The target is a sequence from an AAA family ATPase of Bifidobacterium breve. Its site combines a short strand with neighbouring helices and loops, and presents hydrophobic side chains alongside a few basic ones.

Target sequence: MARIDLMNNERARSFFDGDLDVSRILRNISLETGVPITTDTLVLLDEIQECPRALTALKYFCEDAREYHVIATGSYMGIARHAGRTRSAKSVR

Starting nanobody (VHH) sequence: QVQLVESGGGLVQAGGSLRLSCAVSGRTSSINSMGWFRQAPGKEREFVAGITWSDGSTYVADSAKGRFTISRDNAKNSVYLQMDSLKPEDTALYYCAATRALFGGDFWPEELFDYWGQGTQVTVSS

Predicted structure:
């Protein structure tokens, strides 16, 4: 398991700056955690609300790298669920 | 807490269609993803389809790709599973489930799901 706490790891939040290249992001997570990342490795992003661009990156994993086991959790995920009555619901990300 | 109520199951001929619904109530602010799981007699429960609550990204298991579509209605706090081109192998008890987790891939382990409905039976006859 490669676990990143996005609340308490400012360097890891920076992995999501710039281009959201899923291969680069996985490589950076591997270096930060010391865990080799294969398609069998669980990648856990904790407190993802602290890094809105990481939420955006999940979509790129969905589109480009679905074979990787990427899972995210967070305390404020329910705020984003206002999308059904949205003006800028994504702004809380 | 959170209550999940499935509906729309029933008996249908092979090649037919059904639409399952899952109504969500209670403290829904903690839900970030919802999924459909199914369990056929004598088999382990398996992931069928999932949707992220925040942006609507969807995931469908290989066994159901091209045939099943998951969708949501945020105004009604409901999730739907449209099941087309049904086969006898789709016969199972179908569960709606909810979690705080978000997923970036096809791996949706049932162990992460905190809330489960009671299930609705789908039976596909030859």
């Amino acid at each position: 398991m490669a676990r990143i706490d996005l609340m308490n790891n400012e360097r890891a939040r920076s992995f999501f700056d710039g281009d959201l290249d899923v291969s680069r992001i996985l490589r950076n997570i591997s270096l930060e955690t010391g865990v080799p990342i294969t398609t069998d490795t669980l990648v856990l992003l904790d407190e993802i609300q602290e890094c809105p661009r990481a939420l955006t990156a999940l979509k790129y994993f969905c589109e480009d790298a679905r074979e990787y086991h990427v899972i995210a959790t967070g305390s404020y995920m329910g705020i984003a669920r206002h999308a059904g009555r949205t003006r800028s619901a994504k702004s809380v990300r | 807490q959170v209550q999940l109520v499935e509906s729309g199951g029933g008996l249908v001929q092979a090649g037919g269609s059904l639409r399952l619904s899952c109504a969500v109530s209670g403290r829904t602010s903690s839900i970030n993803s919802m999924g459909w799981f199914r369990q056929a007699p004598g088999k382990e429960r398996e992931f069928v389809a999932g949707i992220t609550w925040s942006d609507g990204s969807t995931y469908v298991a290989d066994s159901a790709k091209g045939r099943f579509t998951i969708s949501r209605d945020n105004a009604k706090n409901s999730v739907y599973l449209q099941m087309d081109s049904l086969k006898p192998e789709d016969t199972a008890l179908y569960y709606c489930a909810a979690t705080r987790a978000l997923f970036g891939g096809d791996f949706w382990p049932e162990e992460l799901f905190d809330y489960w409905g009671q299930g609705t039976q789908v039976t596909v006859s030859s």

All structures and outcomes here are computed, and none has been checked by experiment. Residues are numbered sequentially along each chain, not by an antibody scheme. Mutations are always in the binder, and each candidate is built on and compared with the running best.

The starting model binds mainly through CDR3. Binder Leu102, Gly104 and Asp106 form backbone hydrogen bonds with target Ala72, Cys62/Val70 and Arg66, respectively, and Asp106 also makes a salt bridge with that arginine. Binder Phe103, Pro109 and Leu112 gather around target Ile71.

Candidate 1 combines p.Thr58Ile in CDR2 with p.Gly105Thr in CDR3 and ranks far worse. Both original residues only graze the target around Arg66, and the variant cannot be placed reliably. The loop may need glycine's flexibility, but neither mutation is tested alone.

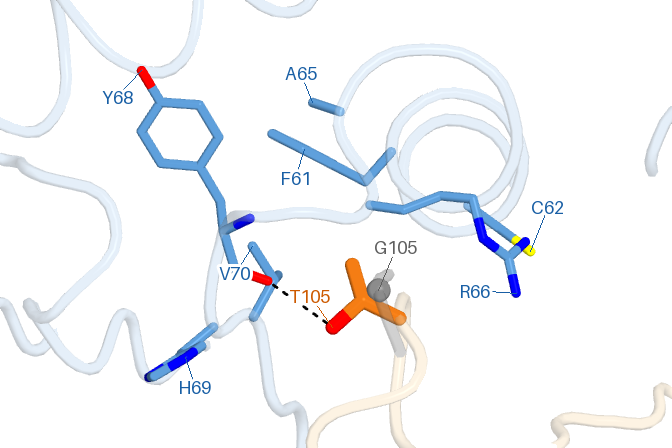
The p.Gly105Thr mutation near target Arg66, Tyr68 and Val70, with the old side chain gray, the new one orange and target residues blue. Only one of the repeated predictions is pictured each time, with dashes for its possible hydrogen bonds; the discussion ignores those that don't recur across predictions.

Candidate 2, with p.Ser29Asn in CDR1 and p.Ser54Leu in CDR2, leaves predicted affinity about the same. The serines offer little contact, whereas Leu54 rests against target Leu55 and Asn29 brushes target Tyr76. These additions bring no evident benefit, and the starting design stays.

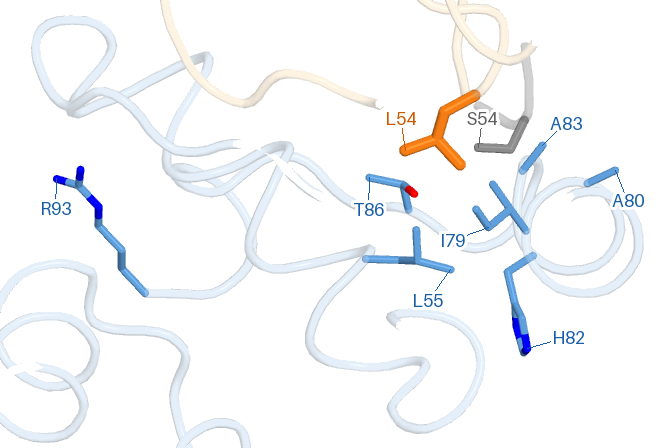
The p.Ser54Leu mutation near target Leu55, Ile79 and Ala83.

Candidate 3 pairs p.Tyr59Phe in CDR2 with p.Leu102Ile in CDR3, and predicted affinity increases. Phe59 keeps the tyrosine's contacts with target Cys62 and Arg66. Ile102 retains its backbone bond and reaches target Leu55 as well as Leu58, while binder Ser30 gains contact with target Tyr76. Fuller hydrophobic packing may help, though either mutation could be responsible. Both are carried forward.

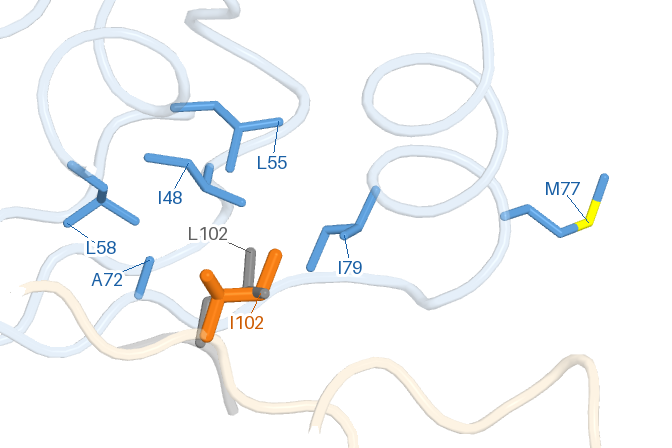
The p.Leu102Ile mutation among target Ile48, Leu55, Leu58 and Ala72.

Candidate 4 introduces p.Gly104Trp and p.Asp106Trp into CDR3 and ranks far worse, with no dependable binding pose. The bulky rings plausibly obstruct the close approach to the backbone of target Cys62 and Val70, and tryptophan cannot replace the salt bridge to target Arg66.

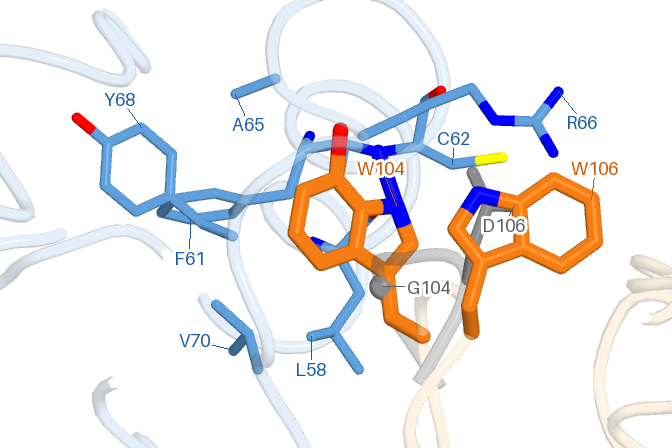
The p.Gly104Trp and p.Asp106Trp mutations near target Cys62, Arg66 and Val70.

With p.Ile102Trp alone, candidate 5 ranks better. The pose shifts, and the indole adds target Ile48, Ala72 and Thr73 to the packing against Leu55 and Leu58, preserving the backbone bond. Binder Leu112 gains target Ile79, while binder Ser30 loses target Tyr76. The larger ring appears to fill this hydrophobic patch more completely, and Trp102 joins the running best.

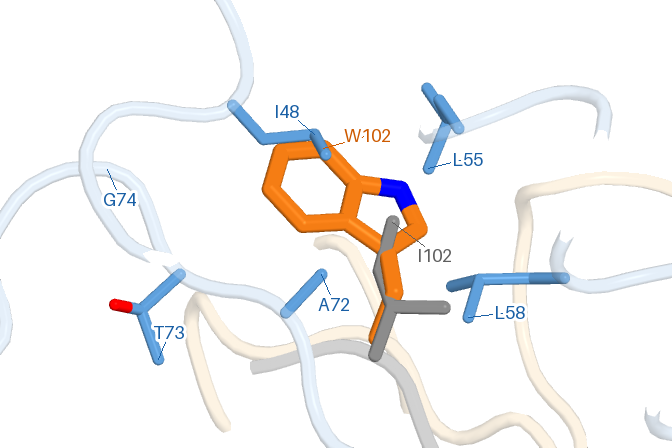
The p.Ile102Trp mutation among target Ile48, Leu55, Leu58, Ala72 and Thr73, with the old binder laid onto the new pose.

Candidate 6 carries p.Ser54Glu and p.Asp106Arg, and predicted affinity decreases sharply. Ser54 has no stable contact to lose, but Asp106 pairs with target Arg66. Replacing that attraction with like charges could explain why no reliable pose emerges, although Glu54 may contribute.

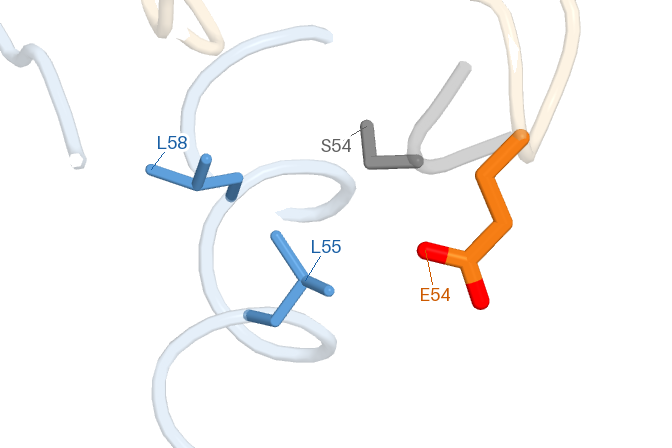
The p.Ser54Glu mutation near target Leu55 and Leu58, with the variant laid onto the earlier pose.

Candidate 7, bearing p.Phe107Asn and p.Glu111Phe in CDR3, ranks far worse. Phe107 lies against target Leu42, His69 and Ile71, whereas Asn107 keeps only His69, with a hydrogen bond. Position 111, previously peripheral, takes over target Leu42 in a shifted pose. Binder Trp102 trades target Leu58 for Tyr76, and binder Leu112 loses target Ile79. The new contacts apparently fail to repay the lost packing.

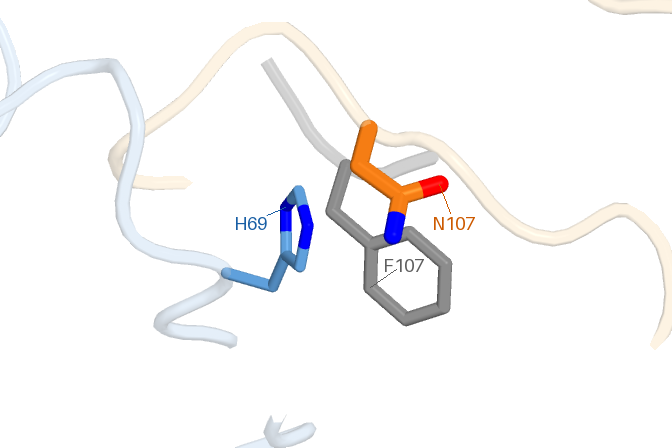
The p.Phe107Asn mutation beside target His69, with the old binder laid onto the new pose.

In candidate 8, p.Phe107Gly and p.Leu112Lys greatly decrease predicted affinity. The pose moves, Gly107 hardly reaches target His69, and Lys112 only skims target Leu44 and Ile71, where leucine sits firmly against Ile71 and Ile79. Both mutations strip hydrophobic contact from the same area, the likely cause.

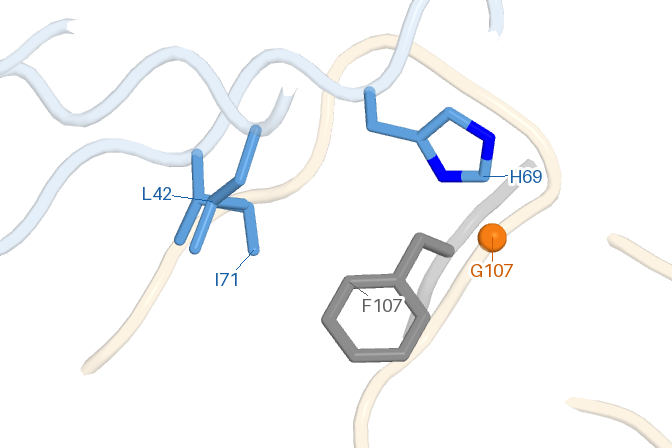
The p.Phe107Gly mutation near target Leu42, His69 and Ile71.

Candidate 9 makes the single mutation p.Gly104Val and ranks far worse, without a trustworthy pose. The loss belongs to position 104 alone. Having no side chain probably lets glycine come close enough to bond with the backbone of both target Cys62 and Val70.

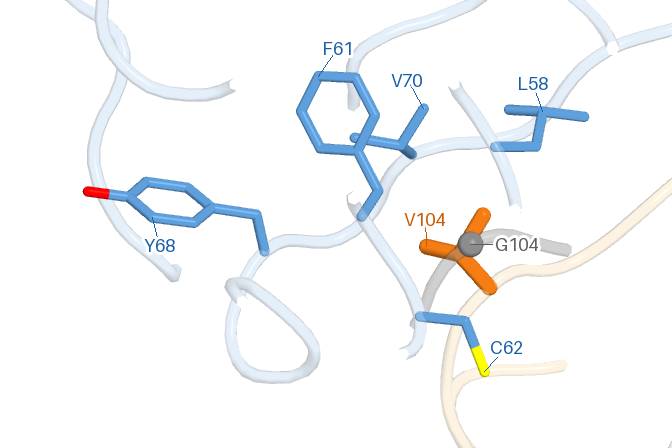
The p.Gly104Val mutation near target Phe61, Cys62 and Val70.

For candidate 10, with p.Gly104Thr and p.Asp106Glu, predicted affinity decreases. Thr104 contacts target Leu58, Phe61, Cys62 and Val70 and bonds to Val70 through both backbone and hydroxyl, but loses the backbone bond to Cys62. Glu106 keeps the salt bridge to target Arg66 without the backbone bond. The shifted binder gains contacts at target Gly74 and Tyr76 and gives up others at Leu42 and Ile79. Threonine's extra hydrogen bond may be why the loss is milder than with valine.

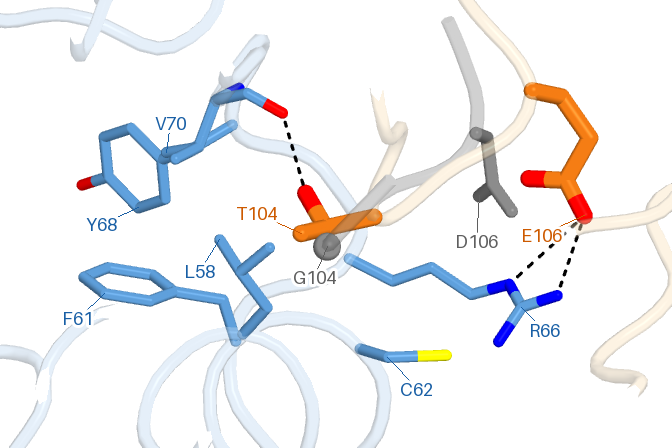
The p.Gly104Thr and p.Asp106Glu mutations near target Cys62, Arg66 and Val70.

Candidate 11 restores a starting residue through p.Trp102Leu and ranks worse. The backbone bond survives, but leucine packs only against target Leu58, and binder Leu112 loses target Ile79 as the pose shifts. This supports the inference that tryptophan's advantage lies in its broader surface.

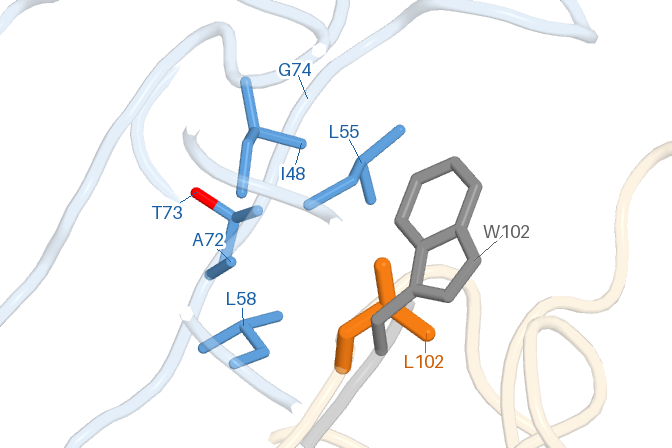
The p.Trp102Leu mutation among target Ile48, Leu55, Leu58 and Ala72.

Candidate 12 combines p.Ser54Asn with p.Glu111Pro, and predicted affinity increases. Asn54 gains contact with target Leu55. Pro111 remains marginal at target Ala83 and lacks the glutamate's faint contact with target Lys90. Proline might stiffen CDR3 usefully, but the contacts do not settle the cause, since Leu54 reaches the same target leucine in candidate 2 without a gain. Both mutations enter the running best.

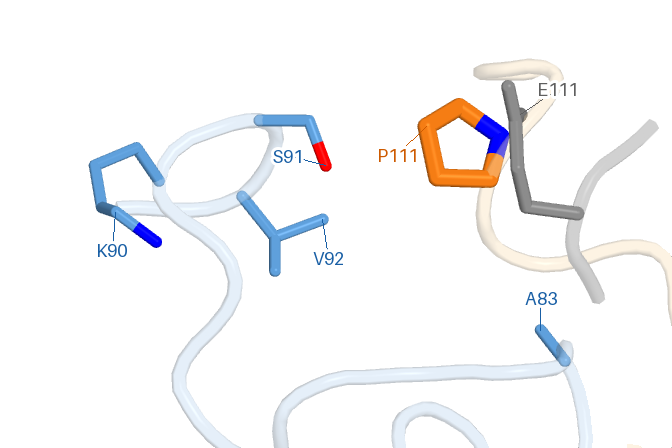
The p.Glu111Pro mutation near target Ala83 and Lys90.

Candidate 13, with p.Gly104Val and p.Asp106Thr, ranks far worse. In an altered pose, Val104 presses against target Leu58, Phe61, Cys62 and Val70 but loses the backbone bond to Cys62. Thr106 makes no lasting contact, so both of aspartate's links to target Arg66 disappear. Added packing seems a poor substitute for these polar interactions.

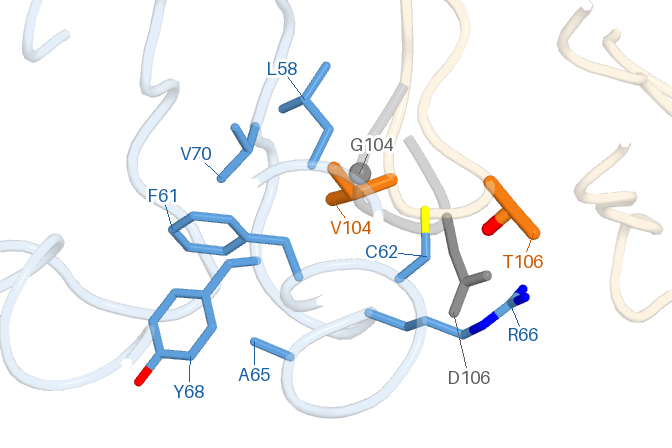
The p.Gly104Val and p.Asp106Thr mutations near target Cys62, Arg66 and Val70.

The reversion p.Phe59Tyr in candidate 14 decreases predicted affinity. Either ring lies against target Cys62 and Arg66, so the contacts do not explain the difference. The comparison nevertheless isolates a preference for phenylalanine, perhaps because tyrosine's hydroxyl is costly to shield from water.

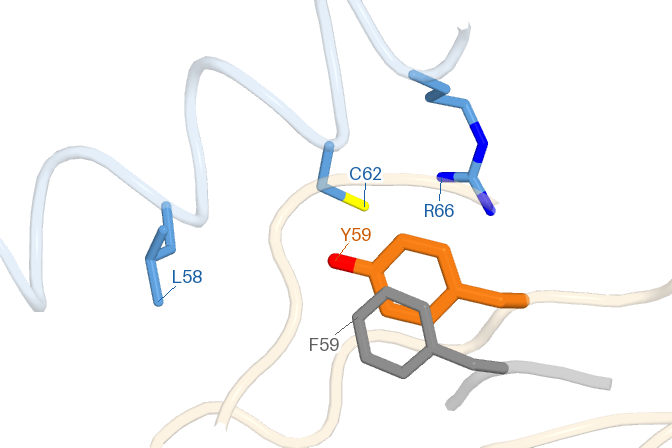
The p.Phe59Tyr mutation beside target Leu58, Cys62 and Arg66.

Candidate 15 carries only p.Asp106Thr and ranks worse. Threonine keeps the backbone bond to target Arg66 but cannot form the salt bridge, suggesting that the negative charge has value of its own.

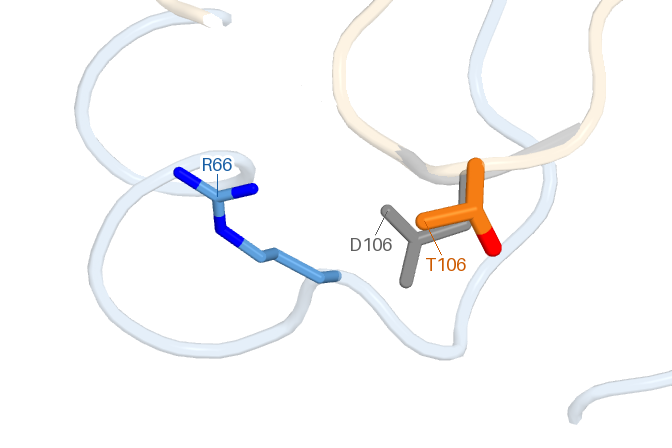
The p.Asp106Thr mutation beside target Arg66.

With p.Gly104Val and p.Pro111Glu, candidate 16 shows a large decrease in predicted affinity, and its placement is uncertain. Pro111 has little target contact, whereas Gly104 bonds to the target backbone. Given candidate 9, valine is probably the main cause.

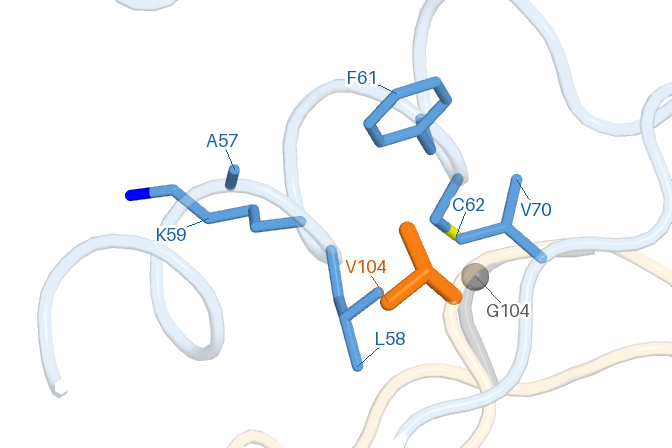
The p.Gly104Val mutation near target Leu58, Cys62 and Val70, with the variant laid onto the earlier pose.

Candidate 17 applies p.Gly104Val alone to the running best and ranks far worse. Valine meets target Leu58, Phe61, Cys62 and Val70 but makes neither of glycine's backbone bonds. As the pose shifts, binder Ser57 leaves target Cys62, and binder Asp106 loses its backbone bond and salt bridge to target Arg66. Crowding at one position thus appears to dislodge its neighbours.

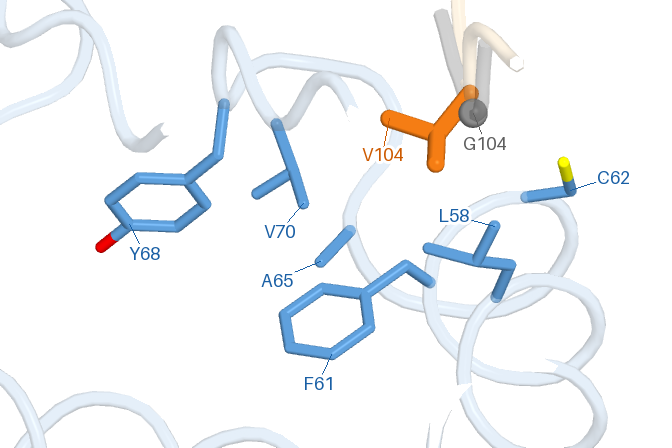
The p.Gly104Val mutation among target Leu58, Phe61, Cys62 and Val70, with the old binder laid onto the new pose.

The best design overall is candidate 12, which differs from the start by p.Ser54Asn, p.Tyr59Phe, p.Leu102Trp and p.Glu111Pro. It ranks far better than the starting nanobody, and its interface is modelled with confidence.

Final sequence: QVQLVESGGGLVQAGGSLRLSCAVSGRTSSINSMGWFRQAPGKEREFVAGITWNDGSTFVADSAKGRFTISRDNAKNSVYLQMDSLKPEDTALYYCAATRAWFGGDFWPEPLFDYWGQGTQVTVSS

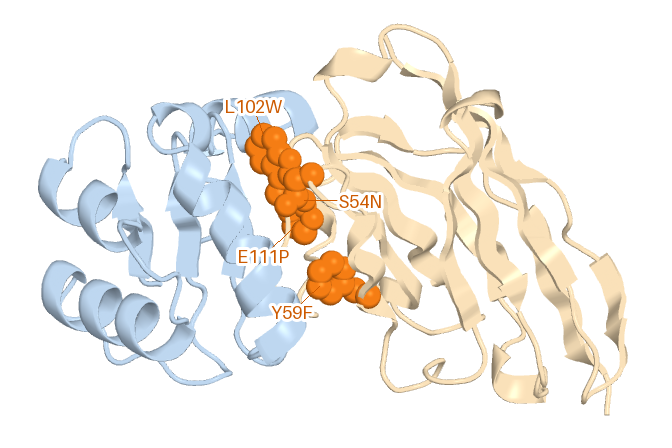
The whole final complex, with the target pale blue, the binder pale orange and side chains that differ from the start as orange spheres.

The predictions favor a binder whose CDR3 pairs with the target backbone at Cys62, Arg66, Val70 and Ala72 and covers the hydrophobic surfaces nearby. On the binder, they favor a large aromatic Trp102 against target Ile48 and Leu55, glycine at 104 for close approach, and an acidic Asp106 facing target Arg66. In CDR2, Phe59 is preferred to tyrosine. Paired mutations also support keeping hydrophobic Phe107 and Leu112 around target Ile71, while binder Asn54 and Pro111 are supported only together. The changes to avoid are adding a side chain at binder position 104, and possibly 105, removing or reversing the charge at 106, and giving up hydrophobic bulk at 102, 107 or 112.